The target was PNPL.19, a protein from Nocardiopsis, and the sequence used may be only one domain of it.

Target sequence: MNSTVITSFGYRHPGGIPTNADLVVDLRHRLYNPPEDPKVRAAMVAATGLEEHVRAYVLATDGADEVISEILAAMDTLRAQKGRPLRVAIGCQGGRHRSVVIAAEVASATGATVVHRDVTLPVIR

The binder was an antibody Fv, with residues numbered sequentially along each chain.

Starting design: VH: EVQLVESGGGLVQPGGSLRLSCAASGFTLSKYEMHWVRQAPGKGLEWVGWINTGSGETDYADSVKGRFTISADTSKNTAYLQMNSLRAEDTAVYYCARYFVLKFYWGQGTLVTVSS VL: DIQMTQSPSSLSASVGDRVTITCRASQDIFNMLAWYQQKPGKAPKLLIYSAVLLQSGVPSRFSGSGSGTDFTLTISSLQPEDFATYYCQQYFNHPYTFGQGTKVEIK

Backbone model:
């Protein structure tokens, strides 16, 4: 049983960064890739990273594999240092797209539990 | 091997201009943030500013805002710091640094001396 | 702007000593803190990132601890090559800011 927890969140939400995180990953400036077509962009805003077409779009963004690889390497190092399950927080601006997708991928790769803190909350402008 | 090589430093008069280059090798610049940090002789480190090469967004320290401009040319895998209206207090070693998601990687620095 | 205050500004120590350097942020920066070593005429060398993660190639005598506002760099047994100036850096929000530095000198 793996009790490591990966929490996705949004920096715009008043809850801030999840407390007791052993590692905080800031995606506010990574993986920004709005669709060129305004209709597709609007559909993406309305959707979340829980939906397969959003997941596929985020993972196809240049740099996504490298982000995941760096998080996994840092988690391996930190787990060896602490000798216990980790609390990892992964954030983007809104907590609905990039952080949701990346947290899910990291959790899948490590057998960790994933918690999407802000994915169902209203969009904050 | 990841390398950042700054160049273009030298002696310049107050009020003058200078452009620094940060040539990247071993990685693709377009995936990263590029930062400039300076260190005046015998002093500590001061963040100058940043460009997100993915979005084109920039930000600057108040001490240089309006005078310095950061840009990147992804076809040359090079970031730039354009320095205008230079003052004596801009005299420093200027470092470029790469940030991706967890940590910074630093270049070796280039010296800018602003003096009459 | 987030202020970073290092303590002490300088210290004298002997080879083999345990050395601690502290860094305090004026607001919560969580674990978004790096430690650097700098020798005269050289670029800063990353030692610790994310407050506690040891950079590849850095000797295990270096360690980082803390989160939130209070952080510590520890050298468990000082070596001759460790005489340098050490800086902490927050990278939580712009402008990124550094501590004023701690010079570690031979006693």
């Amino acid at each position: 049983m793996n009790s490591t927890v990966i929490t996705s969140f949004g920096y715009r939400h008043p809850g801030g960064i999840p407390t007791n995180a052993d590692l905080v990953v800031d995606l506010r400036h990574r993986l920004y890739n709005p669709p060129e077509d305004p209709k597709v962009r609007a559909a993406m805003v309305a959707a979340t990273g829980l939906e397969e077409h959003v997941r596929a779009y985020v993972l196809a963004t240049d740099g996504a594999d490298e982000v995941i690889s760096e998080i996994l390497a840092a988690m391996d190092t930190l787990r060896a240092q602490k000798g216990r399950p980790l609390r990892v927080a992964i954030g983007c601006q809104g907590g609905r797209h990039r952080s949701v997708v990346i947290a899910a991928e990291v959790a899948s790769a490590t057998g960790a539990t994933v918690v999407h803190r802000d994915v169902t909350l209203p969009v904050i402008r | 091997e990841v390398q950042l090589v700054e160049s273009g430093g030298g002696l310049v008069q107050p009020g003058g201009s200078l452009r620094l280059s940060c040539a990247a090798s071993g990685f693709t610049l377009s995936k990263y943030e590029m930062h400039w940090v300076r260190q005046a002789p015998g002093k500590g480190l001061e963040w100058v500013g940043w460009i997100n090469t993915g979005s084109g967004e920039t930000d600057y320290a108040d001490s240089v805002k309006g005078r310095f401009t950061i840009s990147a040319d992804t076809s040359k895998n090079t970031a730039y710091l354009q320095m205008n209206s230079l003052r004596a207090e801009d005299t420093a070693v200027y470092y470029c640094a790469r940030y991706f998601v967890l940590k910074f990687y630093w270049g070796q620095g280039t010296l800018v001396t602003v003096s009459s | 702007d987030i202020q970073m205050t290092q303590s002490p500004s300088s210290l004298s120590a002997s080879v083999g000593d345990r050395v601690t350097i502290t860094c305090r942020a004026s607001q919560d920066i969580f674990n978004m803190l790096a430690w650097y070593q700098q020798k005269p005429g050289k670029a800063p060398k990353l030692l610790i990132y994310s407050a506690v993660l040891l950079q590849s190639g850095v000797p295990s005598r270096f360690s980082g601890s803390g989160s939130g506002t209070d952080f510590t760099l520890t050298i468990s047994s000082l070596q001759p090559e460790d005489f340098a100036t050490y800086y902490c850096q927050q990278y939580f929000n712009h402008p990124y800011t550094f501590g004023q530095g701690t010079k570690v000198e031979i006693k």

The target site comprised a strand (L23 to D26), nearby loops carrying I17, R28 to R30 and D62, and a helix running from E66 to Q81. All structures and binding outcomes here were computed, and none was measured. Each design was built on the template, meaning the best design up to that point.

## Design 1: heavy E33S, light F30W

Heavy E33 grazed target H29 and R30, while light F30 rested on target I17. Against the starting template, the pair was predicted to be worse.

W30 added a hydrogen bond to the I17 backbone and reached V24, while S33 only brushed R30. Removing an acid beside an arginine may have cost more than the larger ring gained, though the swaps were not separated.

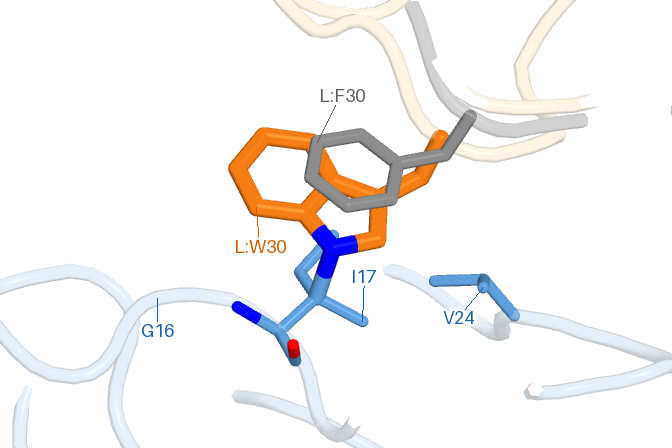
Light F30W is shown with target G16, I17 and V24, with the old side chain gray, the new one orange and target residues blue. These views use one predicted model apiece and draw its polar contacts as dashes; the discussion ignores those that don't recur across predictions.

## Design 2: heavy V101Y, light N31L

Heavy V101 lay against target E70. Light N31 hydrogen-bonded to the target's D22 backbone and touched L23 and V24. The modelled interface after these swaps was far less stable.

No reliable pose emerged. Tyrosine may have been too bulky beside the helix, and leucine could not offer asparagine's side-chain hydrogen bond, but either explanation remained a guess.

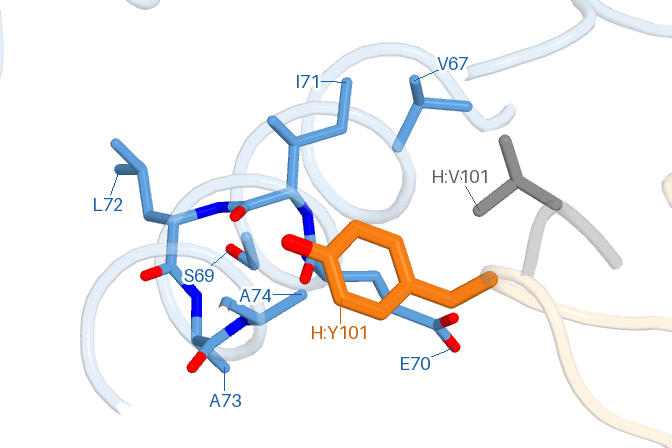
Heavy V101Y, laid onto the template's pose, is shown with target V67 and S69 to A74.

## Design 3: heavy L102I

Heavy L102 made glancing contact with target L23, V24, V25, E70 and A74. Relative to the template, the swap was predicted to disfavor complex formation.

I102 settled against L23 and E70, but light N31 lost target L23 and light L53 lost target T77. Branching closer to the backbone may have shifted the loop at the light chain's expense, despite gains elsewhere.

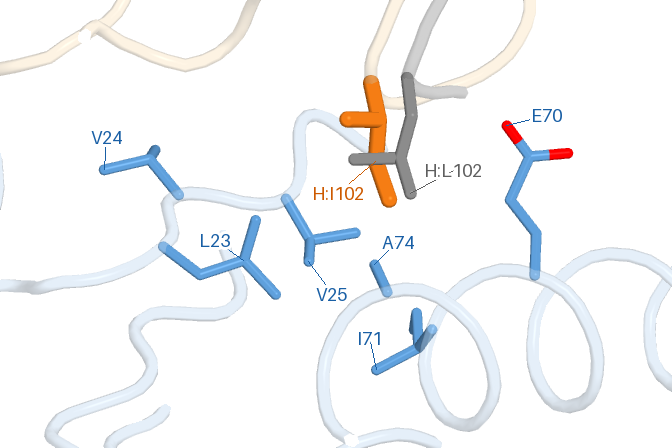
Heavy L102I is shown with target L23 to V25, E70, I71 and A74.

## Design 4: light F92L, light H94F

Light F92 leaned on target I17 and hydrogen-bonded to R28 through its backbone. Light H94 had no lasting target contact. With both swaps in place, predicted engagement was better, and this design became the template.

L92 kept the backbone bond but left I17, F94 just reached H29, and light N31 loosened from the target strand. A nonpolar ring beside H29 may have helped, but the contacts did not explain the gain.

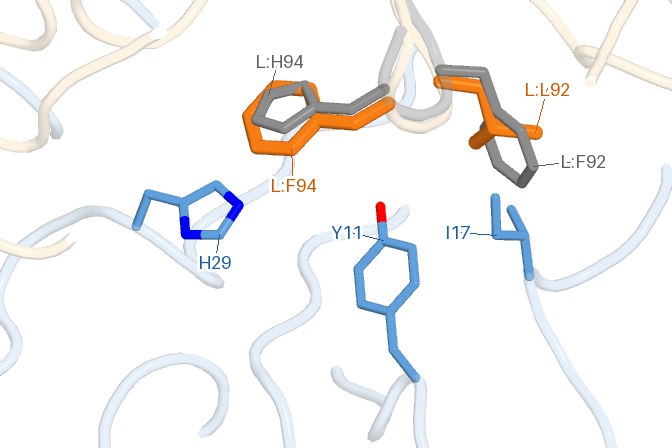
Light F92L and H94F are shown with target Y11, I17 and H29.

## Design 5: heavy E33Q, light F30Y

In the new template, heavy E33 pressed against target H29 and R30, and light F30 still covered I17. The computed effect on binding was unfavorable.

Y30 kept the I17 contact, but Q33 only skimmed its partners, and heavy N52 lost its hydrogen bond to R30. Glutamine keeps glutamate's shape without its charge, again suggesting that an acid suited this spot. However, light position 30 had also changed both times.

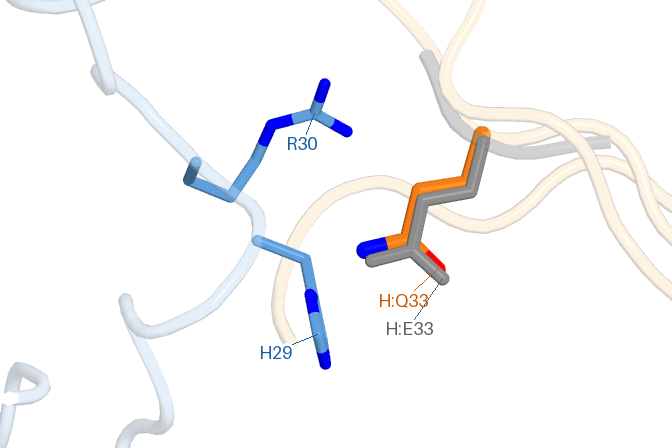
Heavy E33Q is shown with target H29 and R30.

## Design 6: heavy E33R, light N31P

Heavy E33 sat against target H29 and R30, while light N31 only grazed A21 to V24. Set against the template, this variant's predicted binding was far inferior.

The complex could not be modelled with confidence. Arginine would plausibly repel target R30, and proline could distort the light-chain loop, so either might have been responsible.

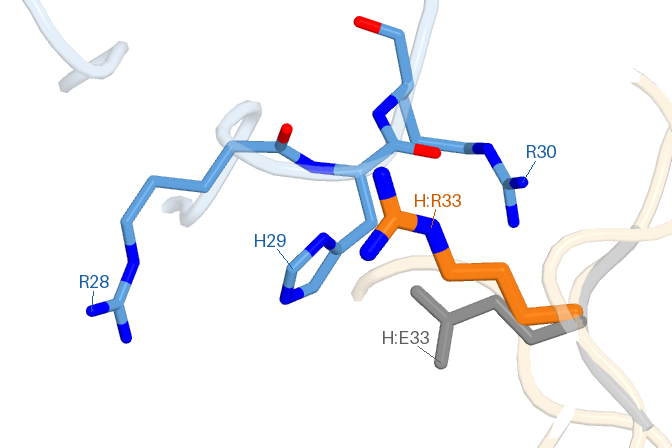
Heavy E33R, laid onto the template's pose, is shown with target R28, H29 and R30.

## Design 7: light M32L, light L53I

Light M32 contacted target V24, and light L53 contacted T77 and L78. The prediction came out better than for the template, and both swaps were carried forward.

The new residues kept the same partners, while light L92 lost its backbone bond to R28. The contacts therefore offered no clear reason, although compact, branched side chains may have fitted these nonpolar patches more snugly.

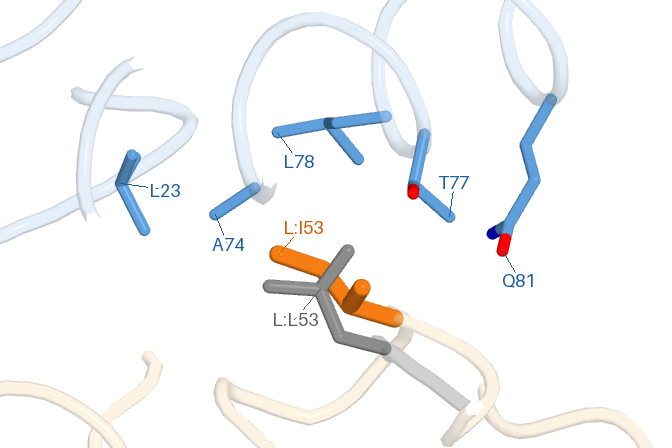
Light L53I is shown with target L23, A74, T77, L78 and Q81.

## Design 8: heavy Y32Q, heavy L102V

Heavy Y32 barely reached target R30, while heavy L102 rested on L23 and E70. The resulting interface was predicted to be less stable.

Q32 stayed marginal, V102 loosened its hold, and heavy K31 lost its salt bridges to target D62 and E66. Both replacements for L102 branched next to the backbone, hinting that leucine's shape mattered, though Y32Q could also have unsettled K31.

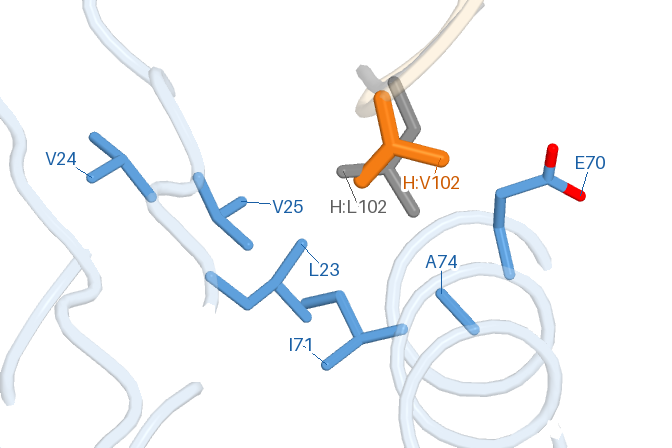
Heavy L102V is shown with target L23 to V25, E70, I71 and A74.

## Design 9: heavy Y99H, heavy K103D

Heavy Y99 made a backbone hydrogen bond to target R30, and heavy K103 brushed E70. In the model, the pair seemed to disfavor complex formation.

H99 had no persistent contact, and D103 put a negative charge near E70. Repulsion probably outweighed the new backbone bonds from heavy V101 and L102 to that glutamate.

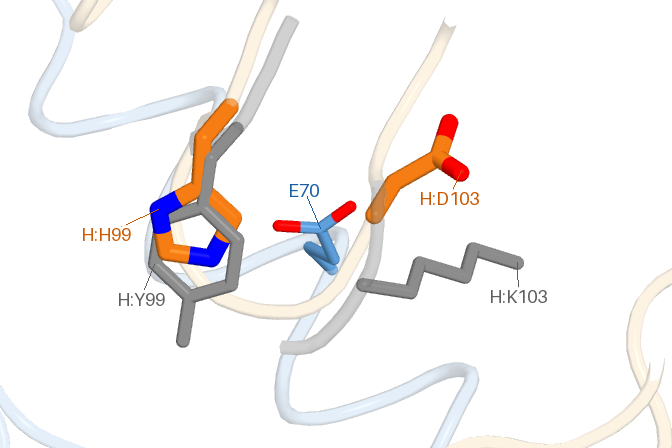
Heavy K103D and Y99H are shown with target E70.

## Design 10: light I53M

Light I53 lay across target T77 and L78. With methionine there, the target was expected to be engaged less well than by the template.

M53 reached A74 as well, but neighboring light L54 lost its backbone bond to target Q81. The longer, more flexible side chain may have nudged the loop out of position.

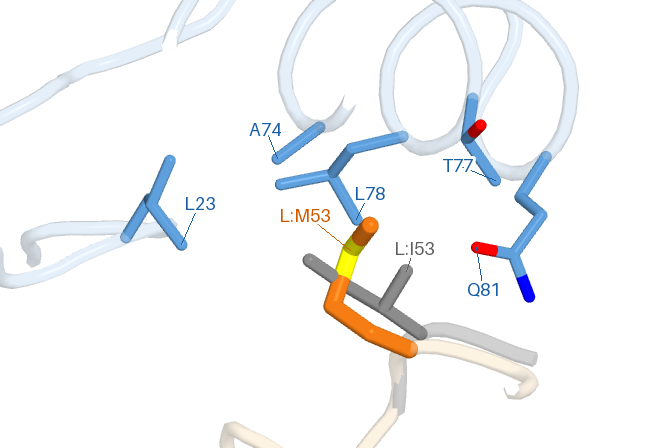
Light I53M is shown with target L23, A74, T77, L78 and Q81.

## Design 11: heavy F100A

The ring of heavy F100 lay against target R30, E66 and V67. The swap's predicted effect was favorable, and this design became the template.

A100 touched E70 and made a backbone hydrogen bond to R30. Heavy S30 gained a hydrogen bond to target D62, heavy K31 reached G63, and heavy Y32 met E66. Some contacts were lost, including the heavy K31 salt bridge to E66 and the heavy N52 bond to R30. Removing the ring probably let the heavy-chain loops sit closer.

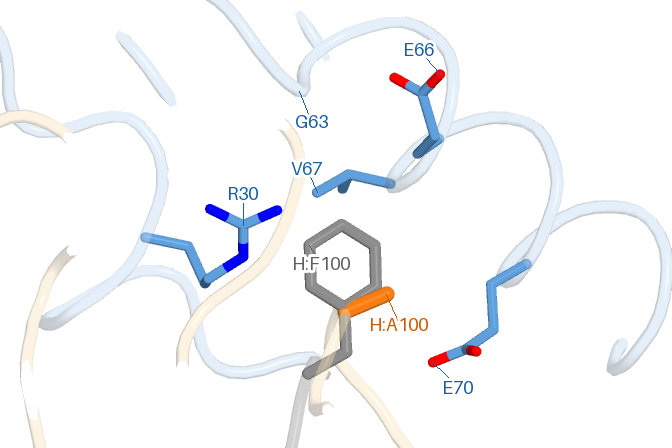
Heavy F100A is shown with target R30, G63, E66, V67 and E70.

## Design 12: heavy S30T, heavy K103I

Heavy S30 hydrogen-bonded to target D62, and heavy K103 lay against E70. Predicted binding was about the same as the template's, so the template stayed.

T30 preserved the hydroxyl and its bond. I103 kept the E70 contact and added a backbone bond to it. A positive charge thus appeared dispensable at position 103, even though the design with an acid there had fared worse.

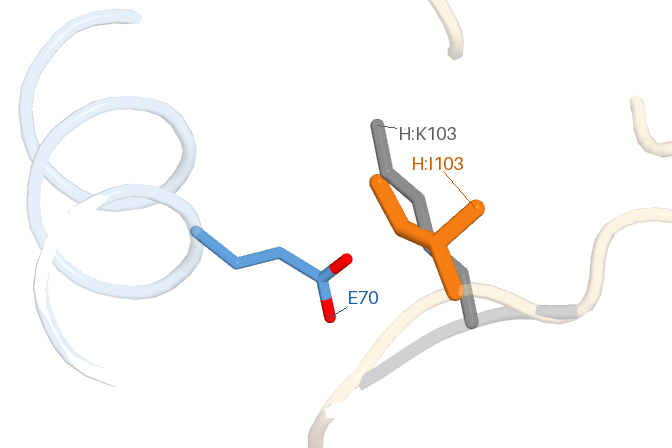
Heavy K103I is shown with target E70.

## Design 13: heavy Y99H, light N31T

Heavy Y99 now only skimmed target R30, while light N31 hydrogen-bonded to the backbone of A21 and D22. The computed outcome was roughly equivalent, and neither swap was kept.

H99 remained peripheral, and T31 made only faint contact with the strand, so N31's bonds seemed expendable. Tolerance of Y99H here also pointed toward K103D as the problem in design 9.

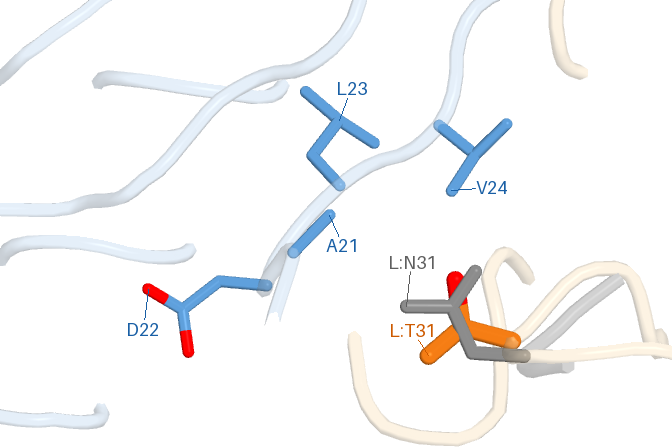
Light N31T is shown with target A21 to V24.

## Design 14: light N31T, light N93D

Light N31 bonded to the target's A21 and D22 backbone, and light N93 hydrogen-bonded to R28. The modelled interface was about as stable as before, leaving the template unchanged.

T31 bonded to the V24 backbone, and D93 formed a salt bridge with R28, while light L32 lost V24. Burying a charge carries a cost, which may explain why the salt bridge brought no net gain.

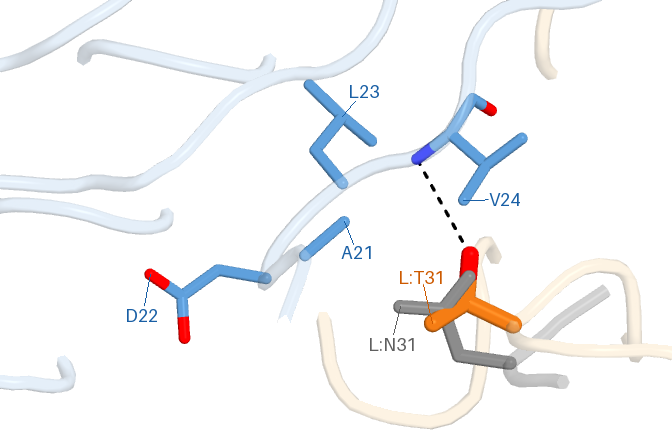
Light N31T is shown with target A21, D22, L23 and V24.

## What the target favored

Design 11 was the best overall, with a confidently modelled interface and far better predicted binding than the start. It carried heavy F100A and light M32L, L53I, F92L and H94F.

Final design: VH: EVQLVESGGGLVQPGGSLRLSCAASGFTLSKYEMHWVRQAPGKGLEWVGWINTGSGETDYADSVKGRFTISADTSKNTAYLQMNSLRAEDTAVYYCARYAVLKFYWGQGTLVTVSS VL: DIQMTQSPSSLSASVGDRVTITCRASQDIFNLLAWYQQKPGKAPKLLIYSAVILQSGVPSRFSGSGSGTDFTLTISSLQPEDFATYYCQQYLNFPYTFGQGTKVEIK

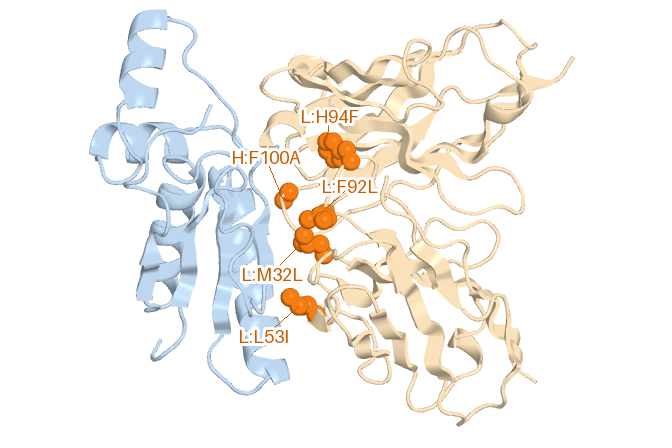
The final complex is shown with the target pale blue, the binder pale orange and side chains that differ from the start as orange spheres.

On the heavy chain, the predictions favored alanine over phenylalanine at 100, with V101 and L102 spanning the target's strand and helix and bonding to E70 through their backbones. Target D62 was met by a hydroxyl at heavy 30 and a lysine at heavy 31. Target H29 and R30 were met by heavy W50 and E33.

On the light chain, they favored nonpolar residues: F30 on target I17, L32 on V24, I53 on T77 and L78, and L92 paired with F94 near R28 and H29. Small polar residues suited light 31 and 93, and the backbone of light V52 and L54 held target Q81.

The predictions argued against isoleucine at heavy 102 and methionine at light 53. On the weaker evidence of paired swaps, they also discouraged removing or reversing the charge of heavy E33, an acid at heavy 103, tyrosine at heavy 101, valine at heavy 102, larger rings at light 30, and leucine or proline at light 31.